Side-chain requirements for a minibinder against adenine phosphoribosyltransferase

The chosen site on adenine phosphoribosyltransferase from Lachnospiraceae posed a mixed chemical problem. A helix presented charged and nonpolar side chains together, while the neighbouring loop and strand exposed backbone groups that could not be buried cheaply without hydrogen-bond partners. All structures and binding outcomes described here were predicted rather than measured.

Target sequence: MEHYELEVCGLKRELPFVKLSDGTAYASFVVISDTELIEKAGKELAAFANGAEIILTIEAKGIALAYEISKQLHMKEFVVVRKSVKSYVKSFIQDAVHSITTEGNQDIFLDETDAEKLKGKKVAIVDDVISKGESLAAAERLVQKAGGEVCSRLAILAEGKAAERTDITFLQKLPLFQKGKESYEPVD

Starting 66-residue binder: SDEEELRRYLEIVLRMNYKNDSSMRKRLEMVIEQFGKSERGKELMRRVRRAKSVEELRRLAEEYLA

Predicted starting complex, target first:
């Protein structure tokens, strides 16, 4: 009873609940090593790439999905936004993922080589789950700073109010939860 | 098969929200162009191109899946 049963891409997965301090919970979605789901989700999302010429994702949870979508679209490469800058990198552009919780910002970076790959291109941003959308917004700003154009925003799941957004593509909804009498119940 | 794919993608399109009919039509056209090669799929495309609201577009997809 401590799991949410998700169905997506014709597959069933049991997601453990993670309790939050305010009595609500979320269902933990871990897809990074799920070969079967990555393959099916990548194929389904590729249909909605909207003329993208290159895929962009933020490390690390979206990398396998970005690879699969890039492969489905016969792209030669994709771009990974980093959370840290190596000492040998001479030039980079940056932004930050802002949290409305009390957590600090998470800086994200593109080095000059990766930024050049985006210049003048239609870019699809890929994530495993879109929730509050702060990482997505930061990725969009980096694409714009690099001279690219975001043409689609693809995810396997839209969590909570993200499912109401009209500017993203997702394969299934993921509710937020609150404690009920016997188990966690969806809030939406 | 193409028909099974089309039906699966129509279900995906129906789960999402849309700002306007133009936005929903664009997604439907992406799917139908790739998988709607049957006479029924081609007729769906013609109706989708004529539809004037998100509500009508949803009905067309729902009717196809029924």
């Amino acid at each position: 009873m401590e799991h949410y049963e998700l169905e997506v891409c014709g597959l069933k997965r049991e997601l453990p609940f993670v309790k939050l301090s305010d009595g609500t919970a979320y269902a933990s979605f871990v897809v990074i090593s799920d070969t079967e789901l990555i393959e099916k989700a990548g194929k389904e999302l590729a249909a909605f790439a909207n003329g993208a010429e290159i895929i962009l994702t933020i490390e690390a949870k979206g990398i396998a999905l970005a690879y699969e979508i890039s492969k489905q679209l016969h792209m030669k490469e994709f771009v990974v936004v980093r959370k840290s800058v190596k000492s040998y990198v001479k030039s980079f552009i940056q932004d930050a993922v802002h949290s409305i919780t009390t957590e600090g910002n998470q800086d994200i970076f593109l080095d000059e080589t990766d930024a050049e790959k985006l210049k003048g291109k239609k870019v699809a941003i890929v994530d495993d789950v879109i929730s509050k959308g702060e990482s997505l917004a930061a990725a969009e700003r980096l694409v714009q700073k690099a001279g690219g154009e975001v043409c689609s925003r693809l995810a396997i799941l839209a969590e909570g109010k993200a499912a109401e957004r009209t500017d993203i593509t997702f394969l299934q909804k993921l509710p937020l939860f609150q404690k009920g009498k016997e188990s966690y119940e969806p809030v939406d | 098969s193409d028909e099974e794919e089309l039906r699966r993608y129509l279900e995906i399109v129906l789960r999402m929200n849309y700002k306007n009919d133009s936005s929903m039509r664009k997604r439907l056209e992406m799917v139908i162009e790739q998988f709607g090669k049957s006479e029924r799929g081609k007729e769906l495309m013609r109706r989708v191109r004529r539809a004037k609201s998100v509500e009508e577009l949803r009905r067309l997809a729902e009717e196809y899946l029924a």

In the starting model, the binder's first helix lay across target K43, E44, A47, F48 and L171. The following loop ran alongside target residues 163 to 170, and the second helix approached F48 from another side. Each candidate carried binder mutations and was compared with the reference, the best design up to that point.

1. The candidate with E to Y at position 5 and R to W at position 15 was classified as strongly affinity-reducing in the prediction. Binder E5 had formed a salt bridge with target K43, and R15 had hydrogen-bonded to the target's L171 backbone. No reliable pose emerged, leaving the lost charges and added bulk as possible causes.

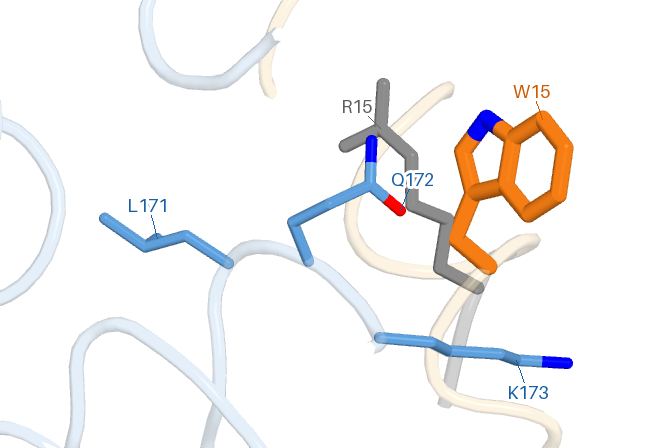
R to W at position 15, overlaid on the reference pose near target L171, Q172 and K173, with the old side chain gray, the new orange and target residues blue. Here and below, any dashes link polar atoms that lie close in one sampled model; some don't hold up in repeat predictions, and the text doesn't count them.

2. Taken alone, R to L at position 15 left predicted binding essentially unchanged. Leucine gave up the hydrogen bond but lay against target F170, L171, Q172 and K173, suggesting that nonpolar contact along this stretch could compensate. The reference was retained.

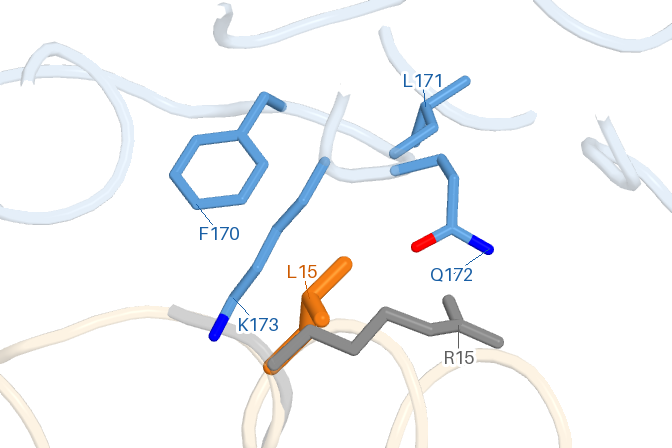
R to L at position 15, beside target F170 to K173.

3. Relative to the reference, V to L at position 31 produced looser predicted binding. Both side chains touched target F48, but binder M30 lost contact with target F48 and N50, and binder R27 lost its bond to the target's I168 backbone. The longer leucine may have displaced the second helix.

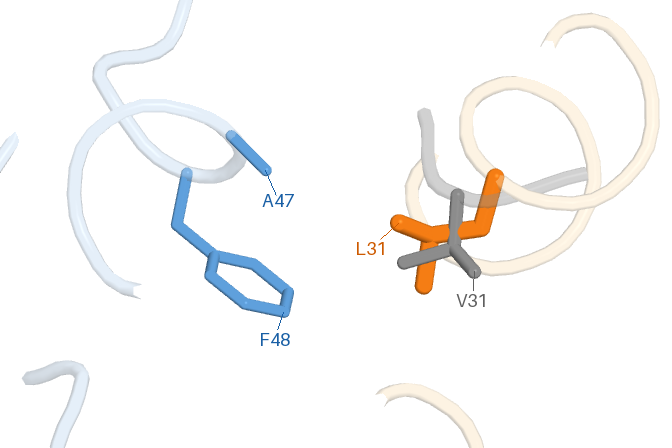
V to L at position 31, beside target A47 and F48.

4. The pairing of E to D at position 5 with K to R at position 19 was computed to be affinity-reducing. Aspartate, apparently too short, lost the salt bridge with target K43. Position 19 only grazed target T166 with either residue, and binder N17 lost contact with target E164.

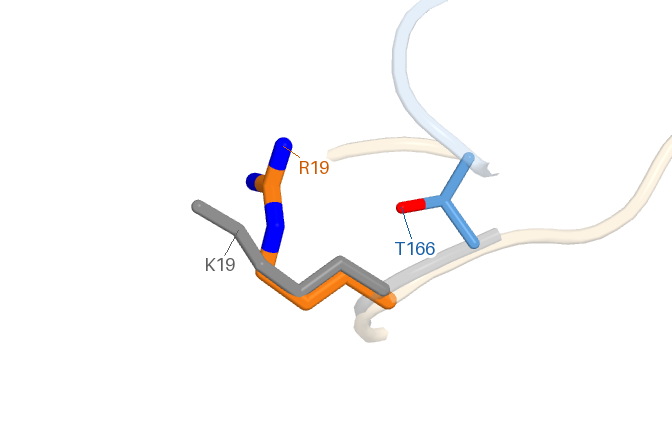
K to R at position 19, near target T166.

5. Together, I to K at position 12 and M to F at position 16 hurt predicted binding severely, and no dependable pose was found. Binder I12 had rested on target E44, F48 and L171, and M16 on T169 and F170. Burying a charge in that largely nonpolar patch was a plausible cause, although phenylalanine may also have crowded the loop.

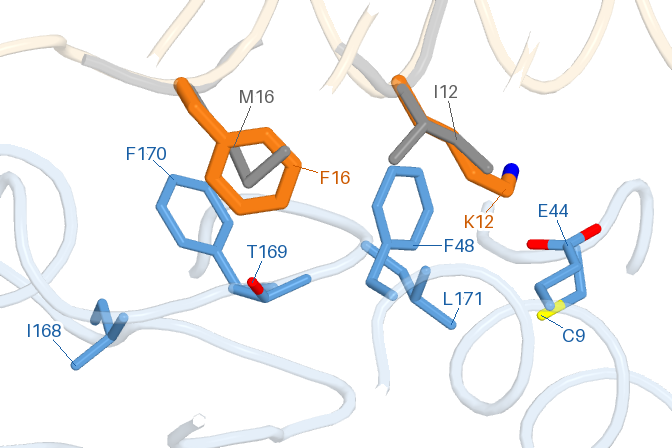
I to K at position 12 and M to F at position 16, overlaid on the reference pose near target F48, T169, F170 and L171.

6. Combining R to M at position 8 with Y to F at position 18 gave much looser predicted binding. Methionine could not reproduce the salt bridge from binder R8 to target E44, whereas Y18 had scarcely reached target T166. The lost charge seemed the likelier cause, but no trustworthy pose was available to confirm this.

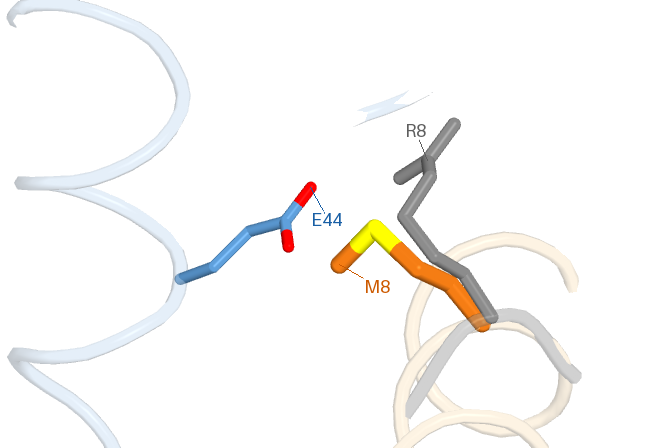
R to M at position 8, beside target E44.

7. The mutation M to Q at position 16 was classified as affinity-enhancing in the prediction. Glutamine kept the contacts with target T169 and F170 and added a hydrogen bond to the F170 backbone, while binder K19 settled against target T166. An amide of similar length to methionine appeared to suit this exposed backbone. This candidate became the reference.

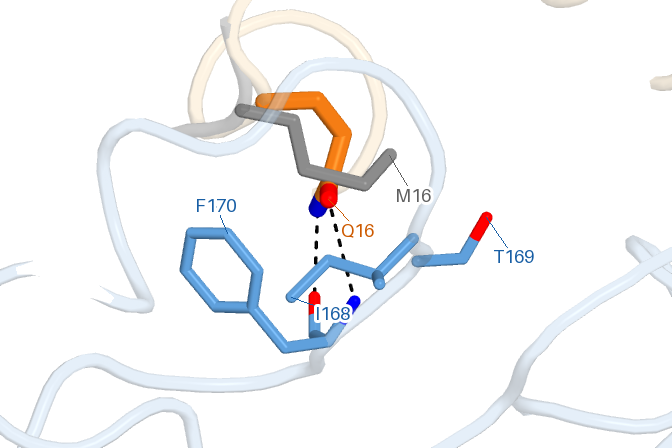
M to Q at position 16, beside target I168, T169 and F170.

8. Introducing N to I at position 17 and K to T at position 19 was expected to harm binding greatly. Binder N17 had hydrogen-bonded to the target's A163 backbone, which an isoleucine side chain cannot do, and the shorter threonine may not have reached target T166. The complex could not be modelled with confidence.

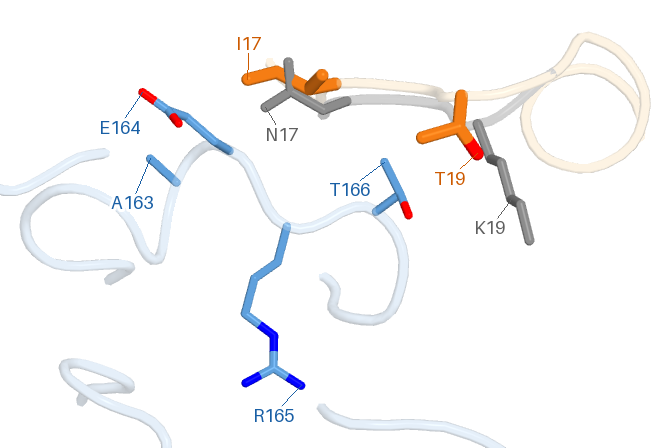
N to I at position 17 and K to T at position 19, overlaid on the reference pose near target A163 to T166.

9. Compared with the reference, D to P at position 21 produced far looser predicted binding. Neither residue made lasting contact with the target, though the backbone partner of binder N17 shifted from target A163 to E164. Proline may have reshaped the adjoining loop; the contacts alone did not explain so large a loss.

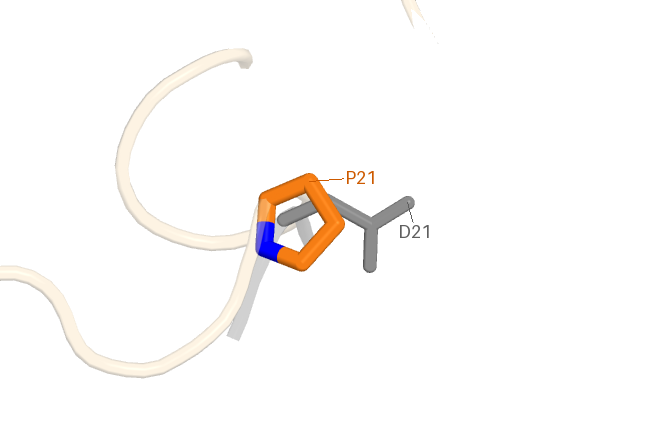
D to P at position 21, with no target residue close enough to draw.

10. The candidate with I to V at position 12 and R to Q at position 27 was computed to be affinity-reducing. Valine kept target F48 and L171 but no longer reached E44. Glutamine exchanged the bond to the target's I168 backbone for one to T169 and touched F48. Either shortening could have been responsible.

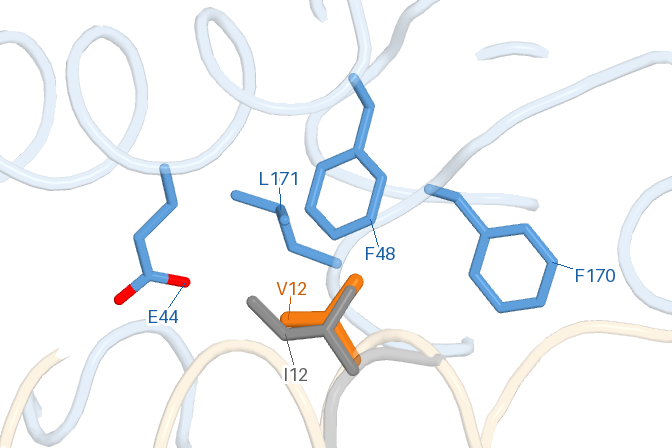
I to V at position 12, among target E44, F48, F170 and L171.

11. Jointly, N to H at position 20 and R to K at position 46 helped predicted binding. Neither position touched the target consistently, before or after. Binder N17 gained a bond to the target's R165 backbone and R27 gained packing against target T169, while V31 left target F48. The benefit was presumably indirect and could not be assigned to one mutation. Both entered the reference.

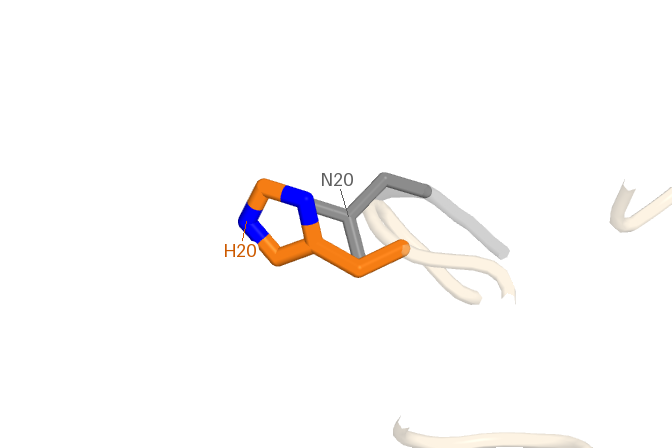
N to H at position 20, with no target residue close enough to draw.

12. With V to K at position 13 and R to Y at position 15, predicted binding was much looser and no credible pose remained. Binder V13 had lain against target F48, where a charged group would probably be poorly accommodated. Tyrosine also removed the arginine that bonded to target L171, although leucine had been tolerated there.

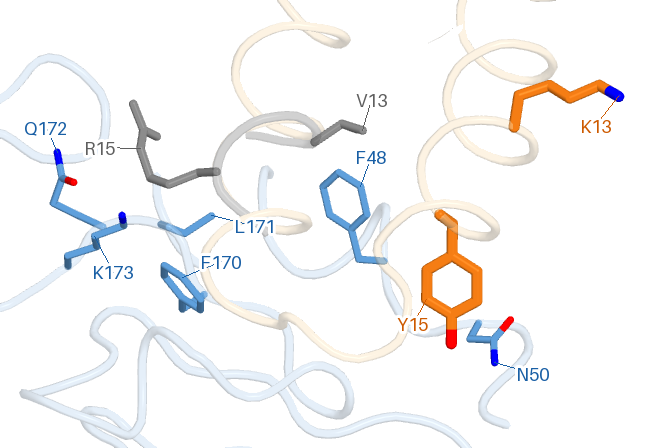
V to K at position 13 and R to Y at position 15, overlaid on the reference pose near target F48 and F170 to K173.

13. The combination of I to V at position 12 and K to M at position 26 was predicted to be strongly affinity-reducing. Binder K26 had only brushed target N50, and the candidate lacked a reliable pose. Valine had now appeared in two weaker candidates, suggesting, without isolating the effect, that the patch at target F48 and L171 favored isoleucine.

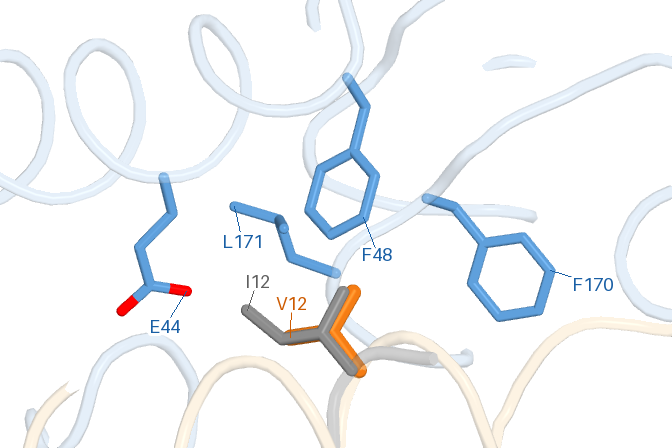
I to V at position 12, near target E44, F48, F170 and L171.

14. Making R to K at position 8 alongside Y to R at position 18 hurt predicted binding badly and left the pose uncertain. Lysine preserved the charge facing target E44, but perhaps not arginine's reach or geometry. Alternatively, binder Y18, although marginal at target T166, may have supported the binder's own loop.

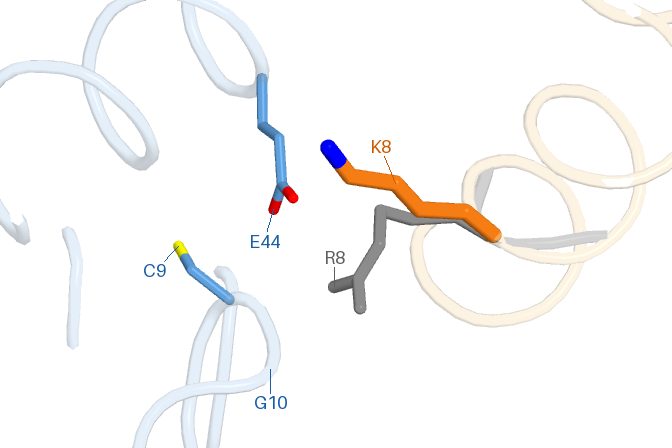
R to K at position 8, overlaid on the reference pose near target C9, G10 and E44.

15. Against the reference, R to K at position 15 with R to M at position 27 produced far looser predicted binding. Lysine touched only target L171, without the backbone bond. Methionine left target F48 and T169 for N50, and its side chain could not replace arginine's hydrogen bond. Binder N17 and M30 also lost contacts, suggesting a wider loosening.

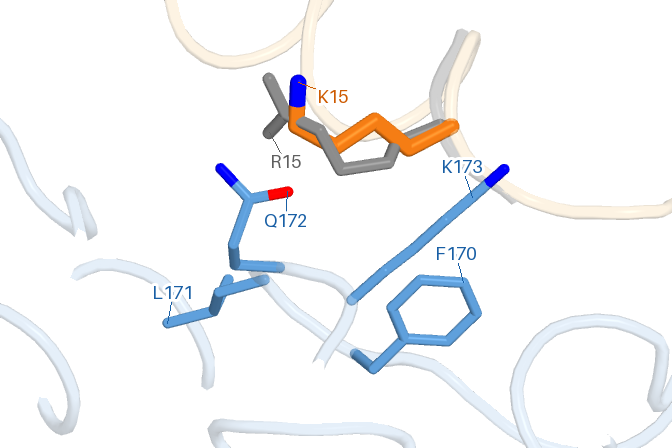
R to K at position 15, beside target F170 to K173.

16. The candidate with Y to A at position 9 and N to R at position 17 was computed to be strongly affinity-reducing. Alanine largely vacated the surface that tyrosine had covered on target E44, A47 and F48. Arginine lost the bonds to the target's A163 and R165 backbone, perhaps being too long for that loop. New bonds from binder Q16 and R27 to target I168 did not compensate.

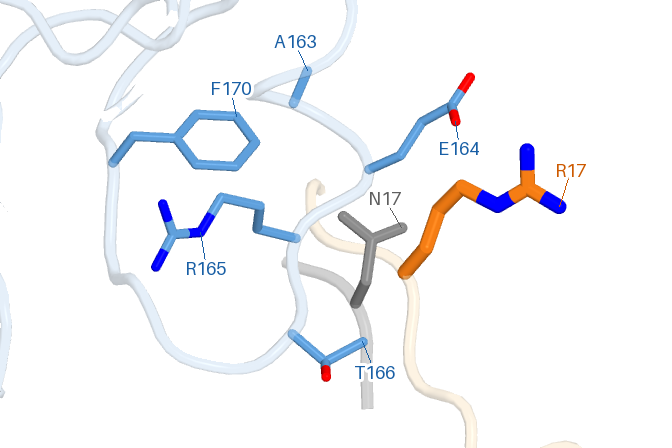
N to R at position 17, near target A163 to T166 and F170.

17. Together, Y to K at position 9 and R to F at position 15 helped predicted binding. Lysine preserved the packing against target E44, A47 and F48 and added a salt bridge with E44. Phenylalanine lost the backbone bond but covered target F170 to K173, as leucine had. Binder R27 regained its bond to target I168, at the cost of some packing. Either mutation may have driven the gain, and both entered the reference.

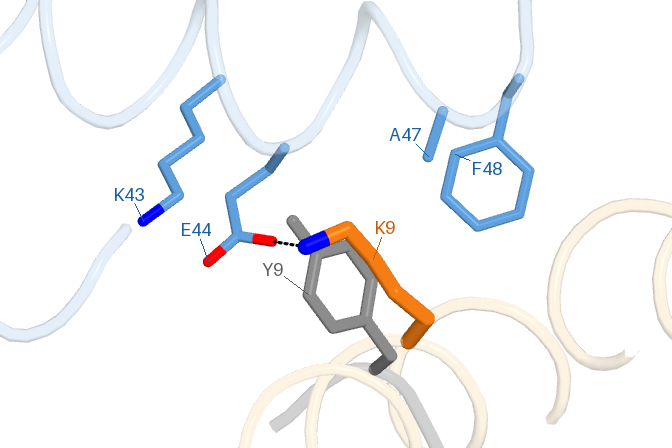
Y to K at position 9, beside target K43, E44, A47 and F48.

18. Finally, K to E at position 9 with K to Q at position 26 produced much looser predicted binding and no convincing pose. The charge reversal probably replaced attraction to target E44 with repulsion. Binder K26 had been peripheral at target N50, though a contribution from that mutation could not be excluded.

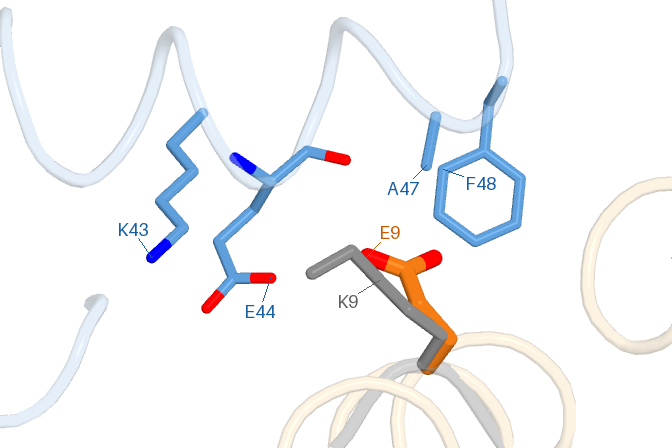
K to E at position 9, overlaid on the reference pose near target K43, E44, A47 and F48.

Candidate 17 was the best design overall, with a confidently modelled interface and far better predicted binding than the start. It carried Y to K at position 9, R to F at position 15, M to Q at position 16, N to H at position 20 and R to K at position 46.

Final binder: SDEEELRRKLEIVLFQNYKHDSSMRKRLEMVIEQFGKSERGKELMKRVRRAKSVEELRRLAEEYLA

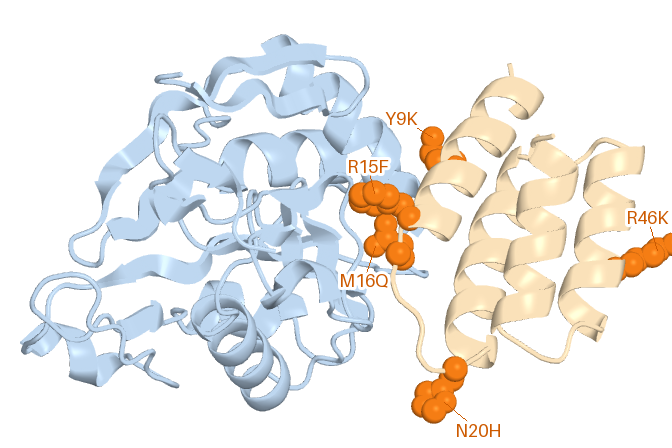
The final complex, with the target pale blue, the binder pale orange and side chains differing from the start as orange spheres.

The predictions favored a nonpolar centre bordered by matched charges and backbone hydrogen bonds. Binder I12, V13, M30 and V31 covered target F48. Long charged side chains suited the target helix, with binder E5 pairing with K43, and R8 and K9 with E44. Phenylalanine at binder position 15 covered target F170 to K173. Along the target loop, the favored side chains were polar: binder Q16 for the F170 backbone, N17 for the A163 and R165 backbone, and R27 for I168 and T169.

The clearest changes to avoid were leucine at binder position 31 and proline at 21. Evidence from paired mutations also argued against lysine at 12 or 13, an acid at 9, shorter side chains at 5, 9 or 12, and replacement of R8, N17 or R27.